# Mutating a minibinder against a Cro/CI family regulator

A proline, the first of a consecutive pair at the start of a helix, sat in the middle of this binding site. It offered an exposed, rigid, nonpolar ring with several polar side chains nearby. The target was a Cro/CI family transcriptional regulator from Betaproteobacteria, and the binder was a helical miniprotein of 64 residues. Every structure and every effect on binding described here was computed, not measured.

Target sequence: MQNTSPVGCAAQFVGGLTVLARILEVAPPTVHEWKVGKRPVPAARCLAIELATKGTVTRKQLRPDDWHKYWPELAQAPANTAQAATETVAGQGA

Starting binder: SFWDLVEEAEAKLTPEERREFRRILFSDAPPEEGYRRFRAFMRRLARKDERLARRLLRLWGRYP

Predicted starting complex, target first:
């Protein structure tokens, strides 16, 4: 039975909770709190986790209830690939 | 940052103490046991540098 949170999956990918904590420059208990859901992963941290796991753990997975508020562009991306980047969303950074 | 303080602490430790510290930091122990081991190690570090030990323990304990 595979019952691992997204943060738990990220930790397994990089080699452990403390390894992930070091990559993110936070104390190990912080990552544990994210893993067990005691505190949400801050939106600002989600991309770093996604990148550390080479996309196997995504920002949508890390904040499933409100990712759309932070990264609305992900609603139109097909299966997390780059070929959909030609859409005409004339977004300004900000 | 926490890891900057870890590096500072390791500079004051013997190689044997550094190995013990890393075992605590990278342990798979339950959170309560991890905290107890970390706190006990910080009491030993405090004999060498009390302020550094308190800063590390404060950052570790923020989740309670």

In the starting model, binder F2 and W3 from helix 1 and W60 from helix 4 converged on that proline, target P28. Binder L25 and F26, in helix 2, met target T18. Binder P31, in helix 3, rested on target H32, while binder Y63, in the C-terminal loop, lay against target P29 and E33. This sequence served as the working design, and each round began from the best design found up to that point.

## Round 1: L25M/Y63M

The predicted effect of L25M/Y63M was negative. Binder L25 had made a backbone hydrogen bond with target T18, and Y63 had covered target P29 and E33. The mutant could not be placed reliably, so its contacts were unknown. Methionine can make the same backbone bond as leucine but lacks tyrosine's flat face. Either mutation might have been responsible, and neither was kept.

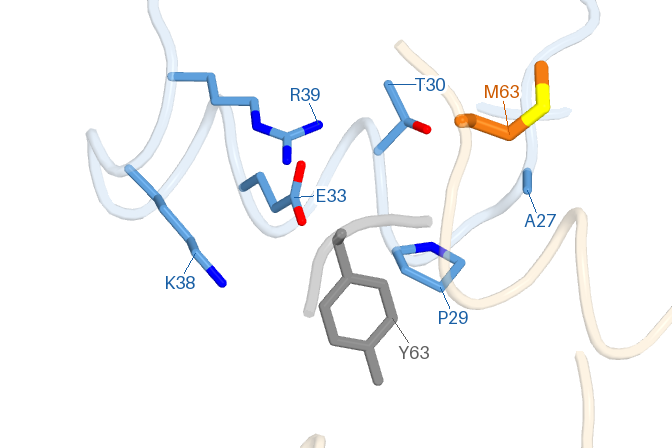
Y63M is shown on the earlier design's pose near target P29 and E33, with the old side chain gray, the new one orange and target residues blue. The close-ups each come from a single predicted structure, whose polar contacts are dashed; only those that persist from model to model count as bonds in the text.

## Round 2: W3M/P64Q

With W3M/P64Q, predicted binding was much weaker. Binder W3 had nestled among target T18, R22, E25 and P28 and donated a hydrogen bond to the backbone of target V26, whereas the binder's terminal P64 had no stable contact. No dependable arrangement emerged for the mutant. Losing the tryptophan was the likelier cause, since methionine has neither the broad indole surface nor its NH donor.

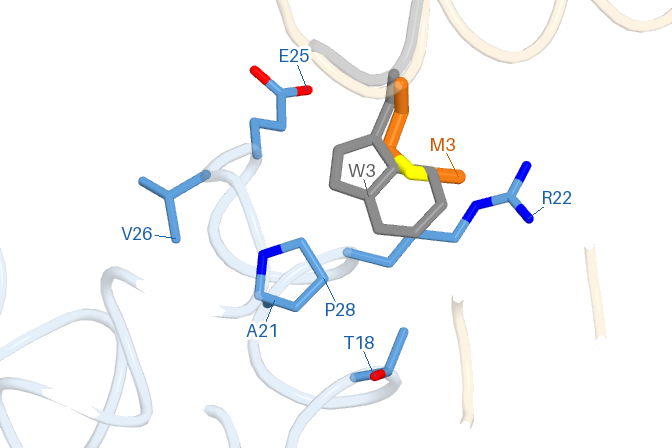
W3M is overlaid on the earlier pose among target T18, R22, E25, V26 and P28.

## Round 3: R62Q/Y63P

R62Q/Y63P was expected to hurt binding. In the binder's tail, R62 had only grazed target R39, while Y63 had leaned on target P29 and E33. The pair removed a positive charge and an aromatic ring and restricted the backbone. With the mutant's position uncertain, these effects could not be separated.

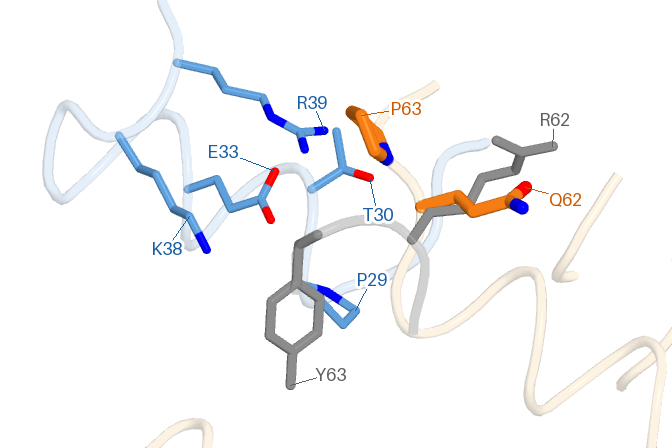
R62Q and Y63P are superimposed on the earlier pose beside target P29, T30, E33 and R39.

## Round 4: W3E/L59N/Y63K/P64E

W3E/L59N/Y63K/P64E had a strongly negative predicted effect. The binder gave up the contacts of W3 around target P28, those of Y63 at target P29 and a glancing touch from L59 on target A27, and no clear binding mode took their place. Glutamate seemed a particularly poor substitute for W3, because its carboxylate cannot donate a hydrogen bond to target V26 and would lie near target E25. The other mutations may have added to the loss.

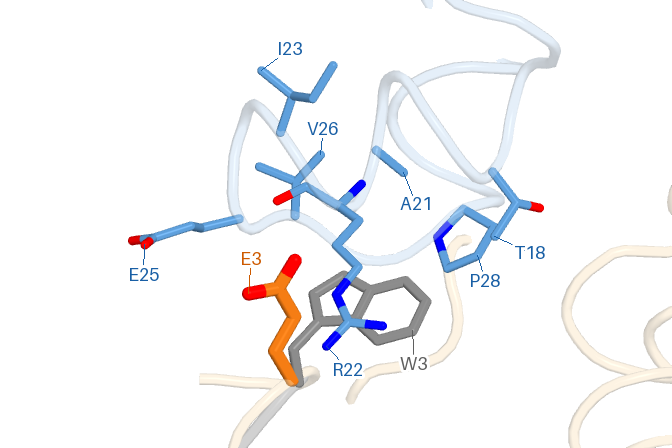
W3E is drawn on the earlier pose with target T18, R22, E25, V26 and P28.

## Round 5: W60F/Y63F

Predicted binding was weaker for W60F/Y63F. Binder W60 had spanned target P28 and P29, with Y63 alongside at target P29 and E33. The mutant's placement was too doubtful to interpret. Proline rings pack well against electron-rich aromatic faces, so the smaller phenylalanine at position 60 may have covered the pair less well, although the tyrosine hydroxyl was lost at the same time.

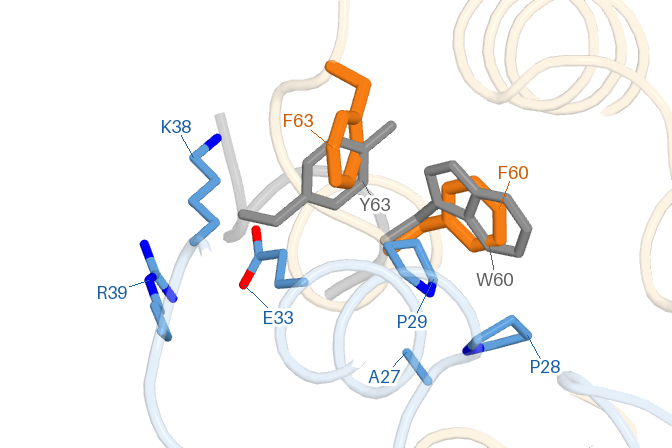
W60F and Y63F are laid over the earlier pose near target P28, P29 and E33.

## Round 6: W3L/L25F/F26T/Y63L

The combination W3L/L25F/F26T/Y63L was expected to hurt considerably. It altered binder W3, L25 and F26, all of which had contacted target T18, as well as the tyrosine at target P29. Leucine could not reproduce the hydrogen bond from W3, and threonine offered less nonpolar surface than F26 had laid on target T18 and V19. Both were plausible costs, but there was no trustworthy model of the complex in which to check them.

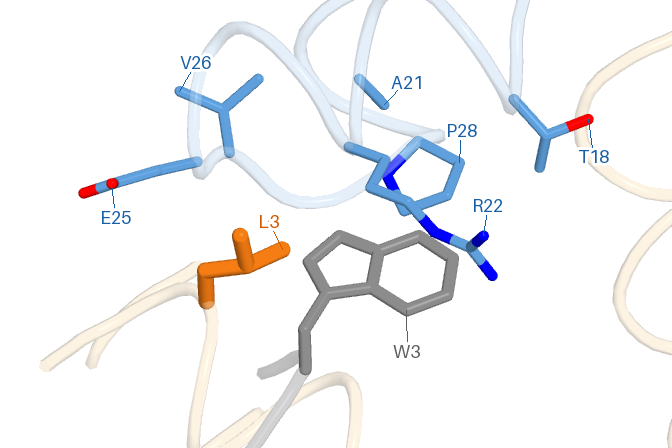
W3L appears with target T18, A21, R22, E25, V26 and P28.

## Round 7: F2W/F26Q/P31R/Y63I

For F2W/F26Q/P31R/Y63I, the predicted effect was negative. Binder F2 had touched target A27 and P28, F26 had covered target T18 and V19, P31 had met target H32, and Y63 had lain on target P29 and E33. Putting polar glutamine and arginine at packing positions might have been unfavorable, but the mutant's orientation was unresolved and no single mutation could be blamed.

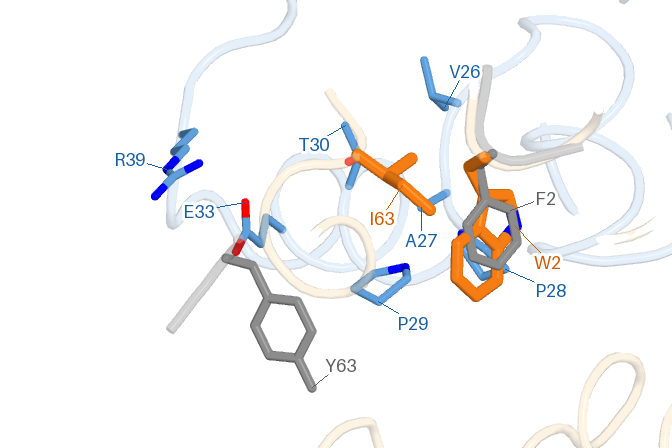
F2W and Y63I are mapped onto the earlier pose around target A27, P28, P29 and E33.

## Round 8: R62Q

On its own, R62Q weakened predicted binding. The binder's arginine had made only a marginal contact with target R39, yet the glutamine variant had no well-defined position on the target. The contacts did not explain this result. The starting sequence remained the working design.

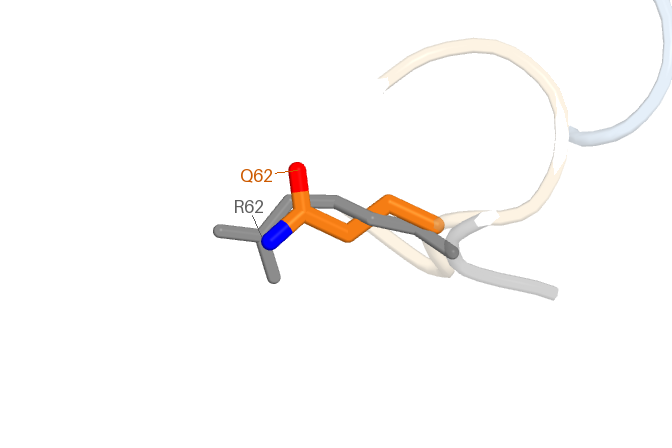
R62Q is shown on the earlier pose, with no target residue near enough to be drawn.

## Round 9: G34K/Y35L

G34K/Y35L had a positive predicted effect and became the working design. Neither position in binder helix 3 had been in steady contact with the target. Afterwards, K34 formed a hydrogen bond with target T18, while L35 still made no lasting contact. The new bond may have helped, and so may replacing glycine with a residue that favors a helix, but the two mutations were not tested apart.

The binder's tail also sat differently in this model. Y63 now lay against target R39 and P42 and hydrogen-bonded to the backbone of target P40, while R62 made a backbone hydrogen bond with target T30.

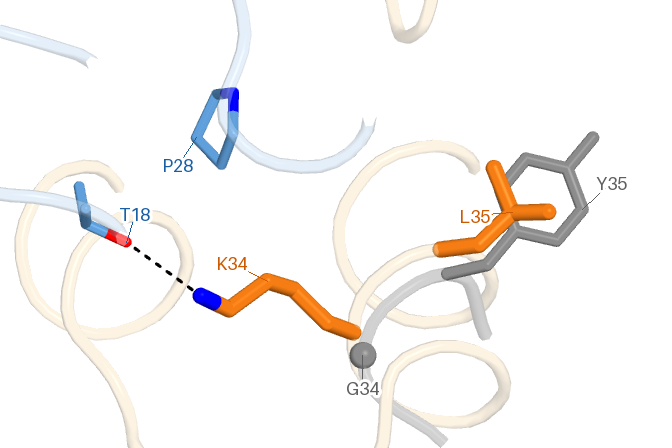
G34K and Y35L are shown with target T18 and P28.

## Round 10: L25A/K34E/G61A/Y63F

Predicted binding fell sharply with L25A/K34E/G61A/Y63F. Binder L25 and K34 had both hydrogen-bonded to target T18, Y63 had bonded to the backbone of target P40, and G61 had no regular partner. The mutant gave no convincing complex. Reversing the charge at position 34 and removing the tyrosine hydroxyl could each have disturbed polar contacts, and shortening L25 might have loosened the binder's own packing.

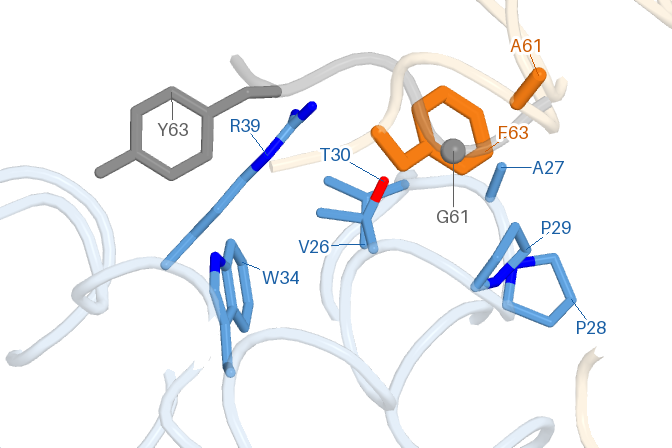
G61A and Y63F are set on the earlier pose near target P28, P29, T30, W34 and R39.

## Round 11: F2T/W3R/L59Q/R62E

F2T/W3R/L59Q/R62E was expected to hurt badly. It stripped the aromatic rings of binder F2 and W3 from target P28 and changed the residues at target A27 and T30 near the binder's C terminus. Where the mutant would sit remained unclear. Arginine can donate hydrogen bonds, but at position 3 it would bring a flexible, charged chain close to target R22. Methionine, glutamate, leucine and arginine at that position had now all accompanied large predicted losses, though always alongside other mutations.

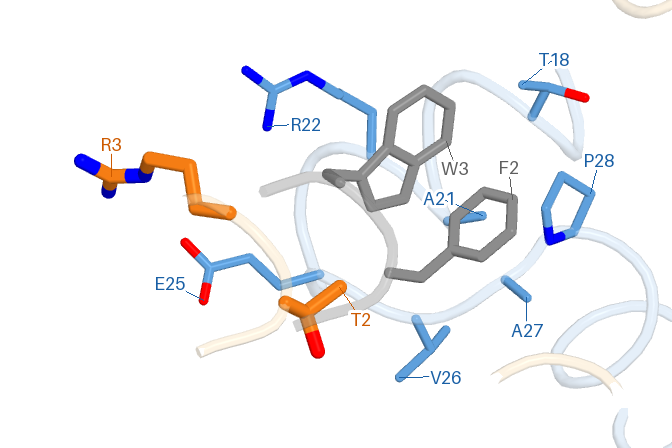
F2T and W3R are overlaid on the earlier pose beside target R22, E25, V26, A27 and P28.

## Round 12: P31F/L59A/R62Q/Y63P

Predicted binding was stronger with P31F/L59A/R62Q/Y63P, and all four mutations were carried forward. Where binder P31 had reached only target H32, F31 also covered target P28 and P29. A59 brushed target A27, as the leucine had. The tail lost its hydrogen bonds, leaving Q62 lightly touching target T30 and P63 skimming target T30 and R39, while binder P64 gained a contact with target V26.

The new ring on the proline pair was the most plausible source of the gain. R62Q/Y63P had been unfavorable in round 3, so its cost was either outweighed here or smaller in this background.

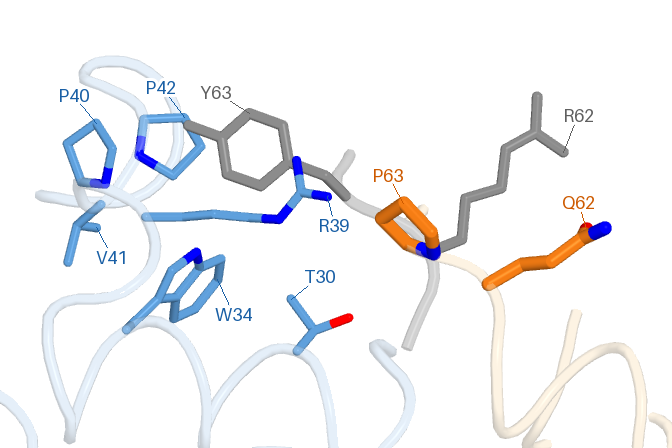
R62Q and Y63P appear beside target T30, W34, R39, P40 and P42.

## Round 13: F31W

F31W was expected to help, and it joined the working design. Binder W31 lay against the same target residues as the phenylalanine: P28, P29 and H32. This single mutation isolated the benefit, which probably came from the larger indole covering that surface more fully. The hydrogen bond from binder K34 to target T18 disappeared, suggesting that it was dispensable by this stage.

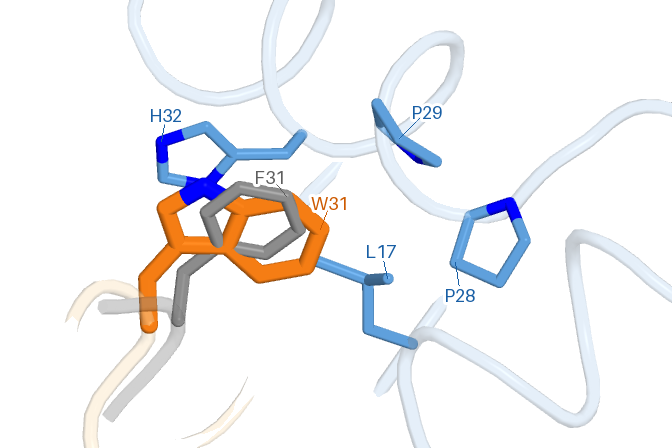
F31W is shown against target L17, P28, P29 and H32.

## Round 14: F2L

F2L made predicted binding much weaker. Binder F2 had rested on target A27 and P28, but the mutant was modelled in a different pose, with L2 against target L47 and L51. Those contacts were best read as a sign that the original arrangement had become less favorable. They did not reveal why leucine had so large an effect, and the mutation was dropped.

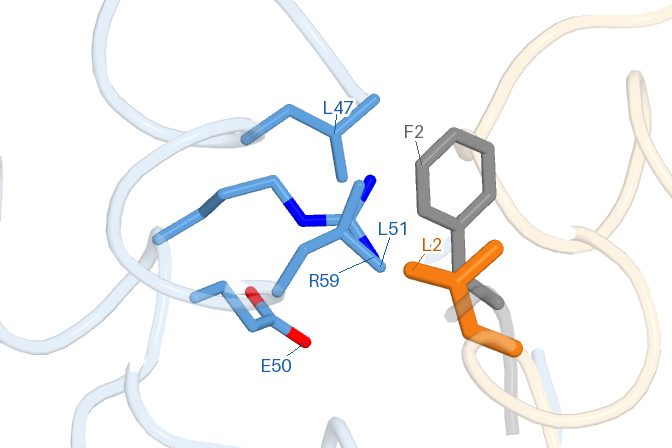
F2L is shown with the old binder laid onto the new pose, near target L47, E50, L51 and R59.

## Round 15: L25F

The predicted effect of L25F was strongly negative. Binder F25 kept the backbone hydrogen bond with target T18 and added packing against the same residue, so the contacts did not account for the loss. The bulkier ring may have fitted poorly within the binder or at the edge of the interface. Leucine stayed.

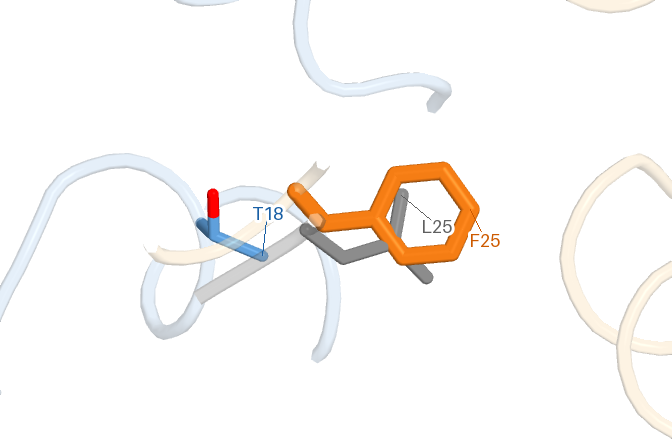
L25F is shown next to target T18.

## Round 16: F2V/G61F

F2V/G61F strengthened predicted binding and was kept. Binder V2 retained the contact with target A27 but no longer reached target P28. In helix 4, F61 settled on target P29, where glycine had made no steady contact, and W60 gained a contact with target A27. Another aromatic face on the prolines may have compensated for the smaller residue at position 2, but neither mutation was tested alone.

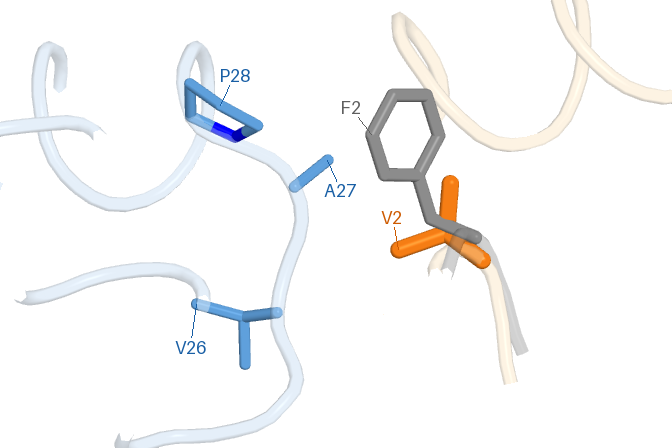
F2V is shown beside target V26, A27 and P28.

## The final design

The design from round 16 was the best overall, with far stronger predicted binding than the start. It carried F2V/P31W/G34K/Y35L/L59A/G61F/R62Q/Y63P, and its interface was modelled with confidence.

Final binder: SVWDLVEEAEAKLTPEERREFRRILFSDAPWEEKLRRFRAFMRRLARKDERLARRLLRAWFQPP

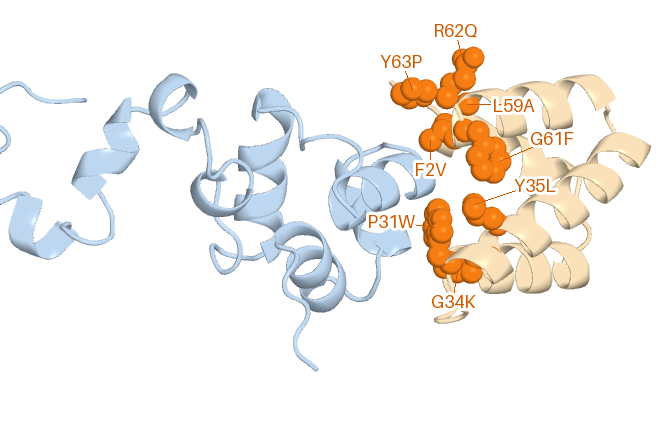
The whole final complex is shown with the target pale blue, the binder pale orange and the side chains that differ from the start as orange spheres.

## What this target wants from a binder

The predictions favored aromatic side chains around target P28 and P29. Binder W3 lay between target P28 and the helix bearing T18, A21 and R22, with a hydrogen bond to the backbone of target V26. At binder position 31, tryptophan was preferred to phenylalanine, and in the final model it covered both prolines, reached target L17 and hydrogen-bonded to target H32. Binder W60 and F61 completed the cluster.

At the rim, the favored design kept binder F26 on target T18 and V19, the backbone bond from L25 to target T18, and a salt bridge from E7 to target R22. Valine sufficed at binder position 2 when paired with F61, and the tail could do without its tyrosine in designs with an aromatic residue at position 31.

The predictions argued against leucine at binder position 2 and phenylalanine at position 25, each tested alone. On the evidence of combined mutations, they also disfavored replacing W3, shrinking W60 or making position 26 polar.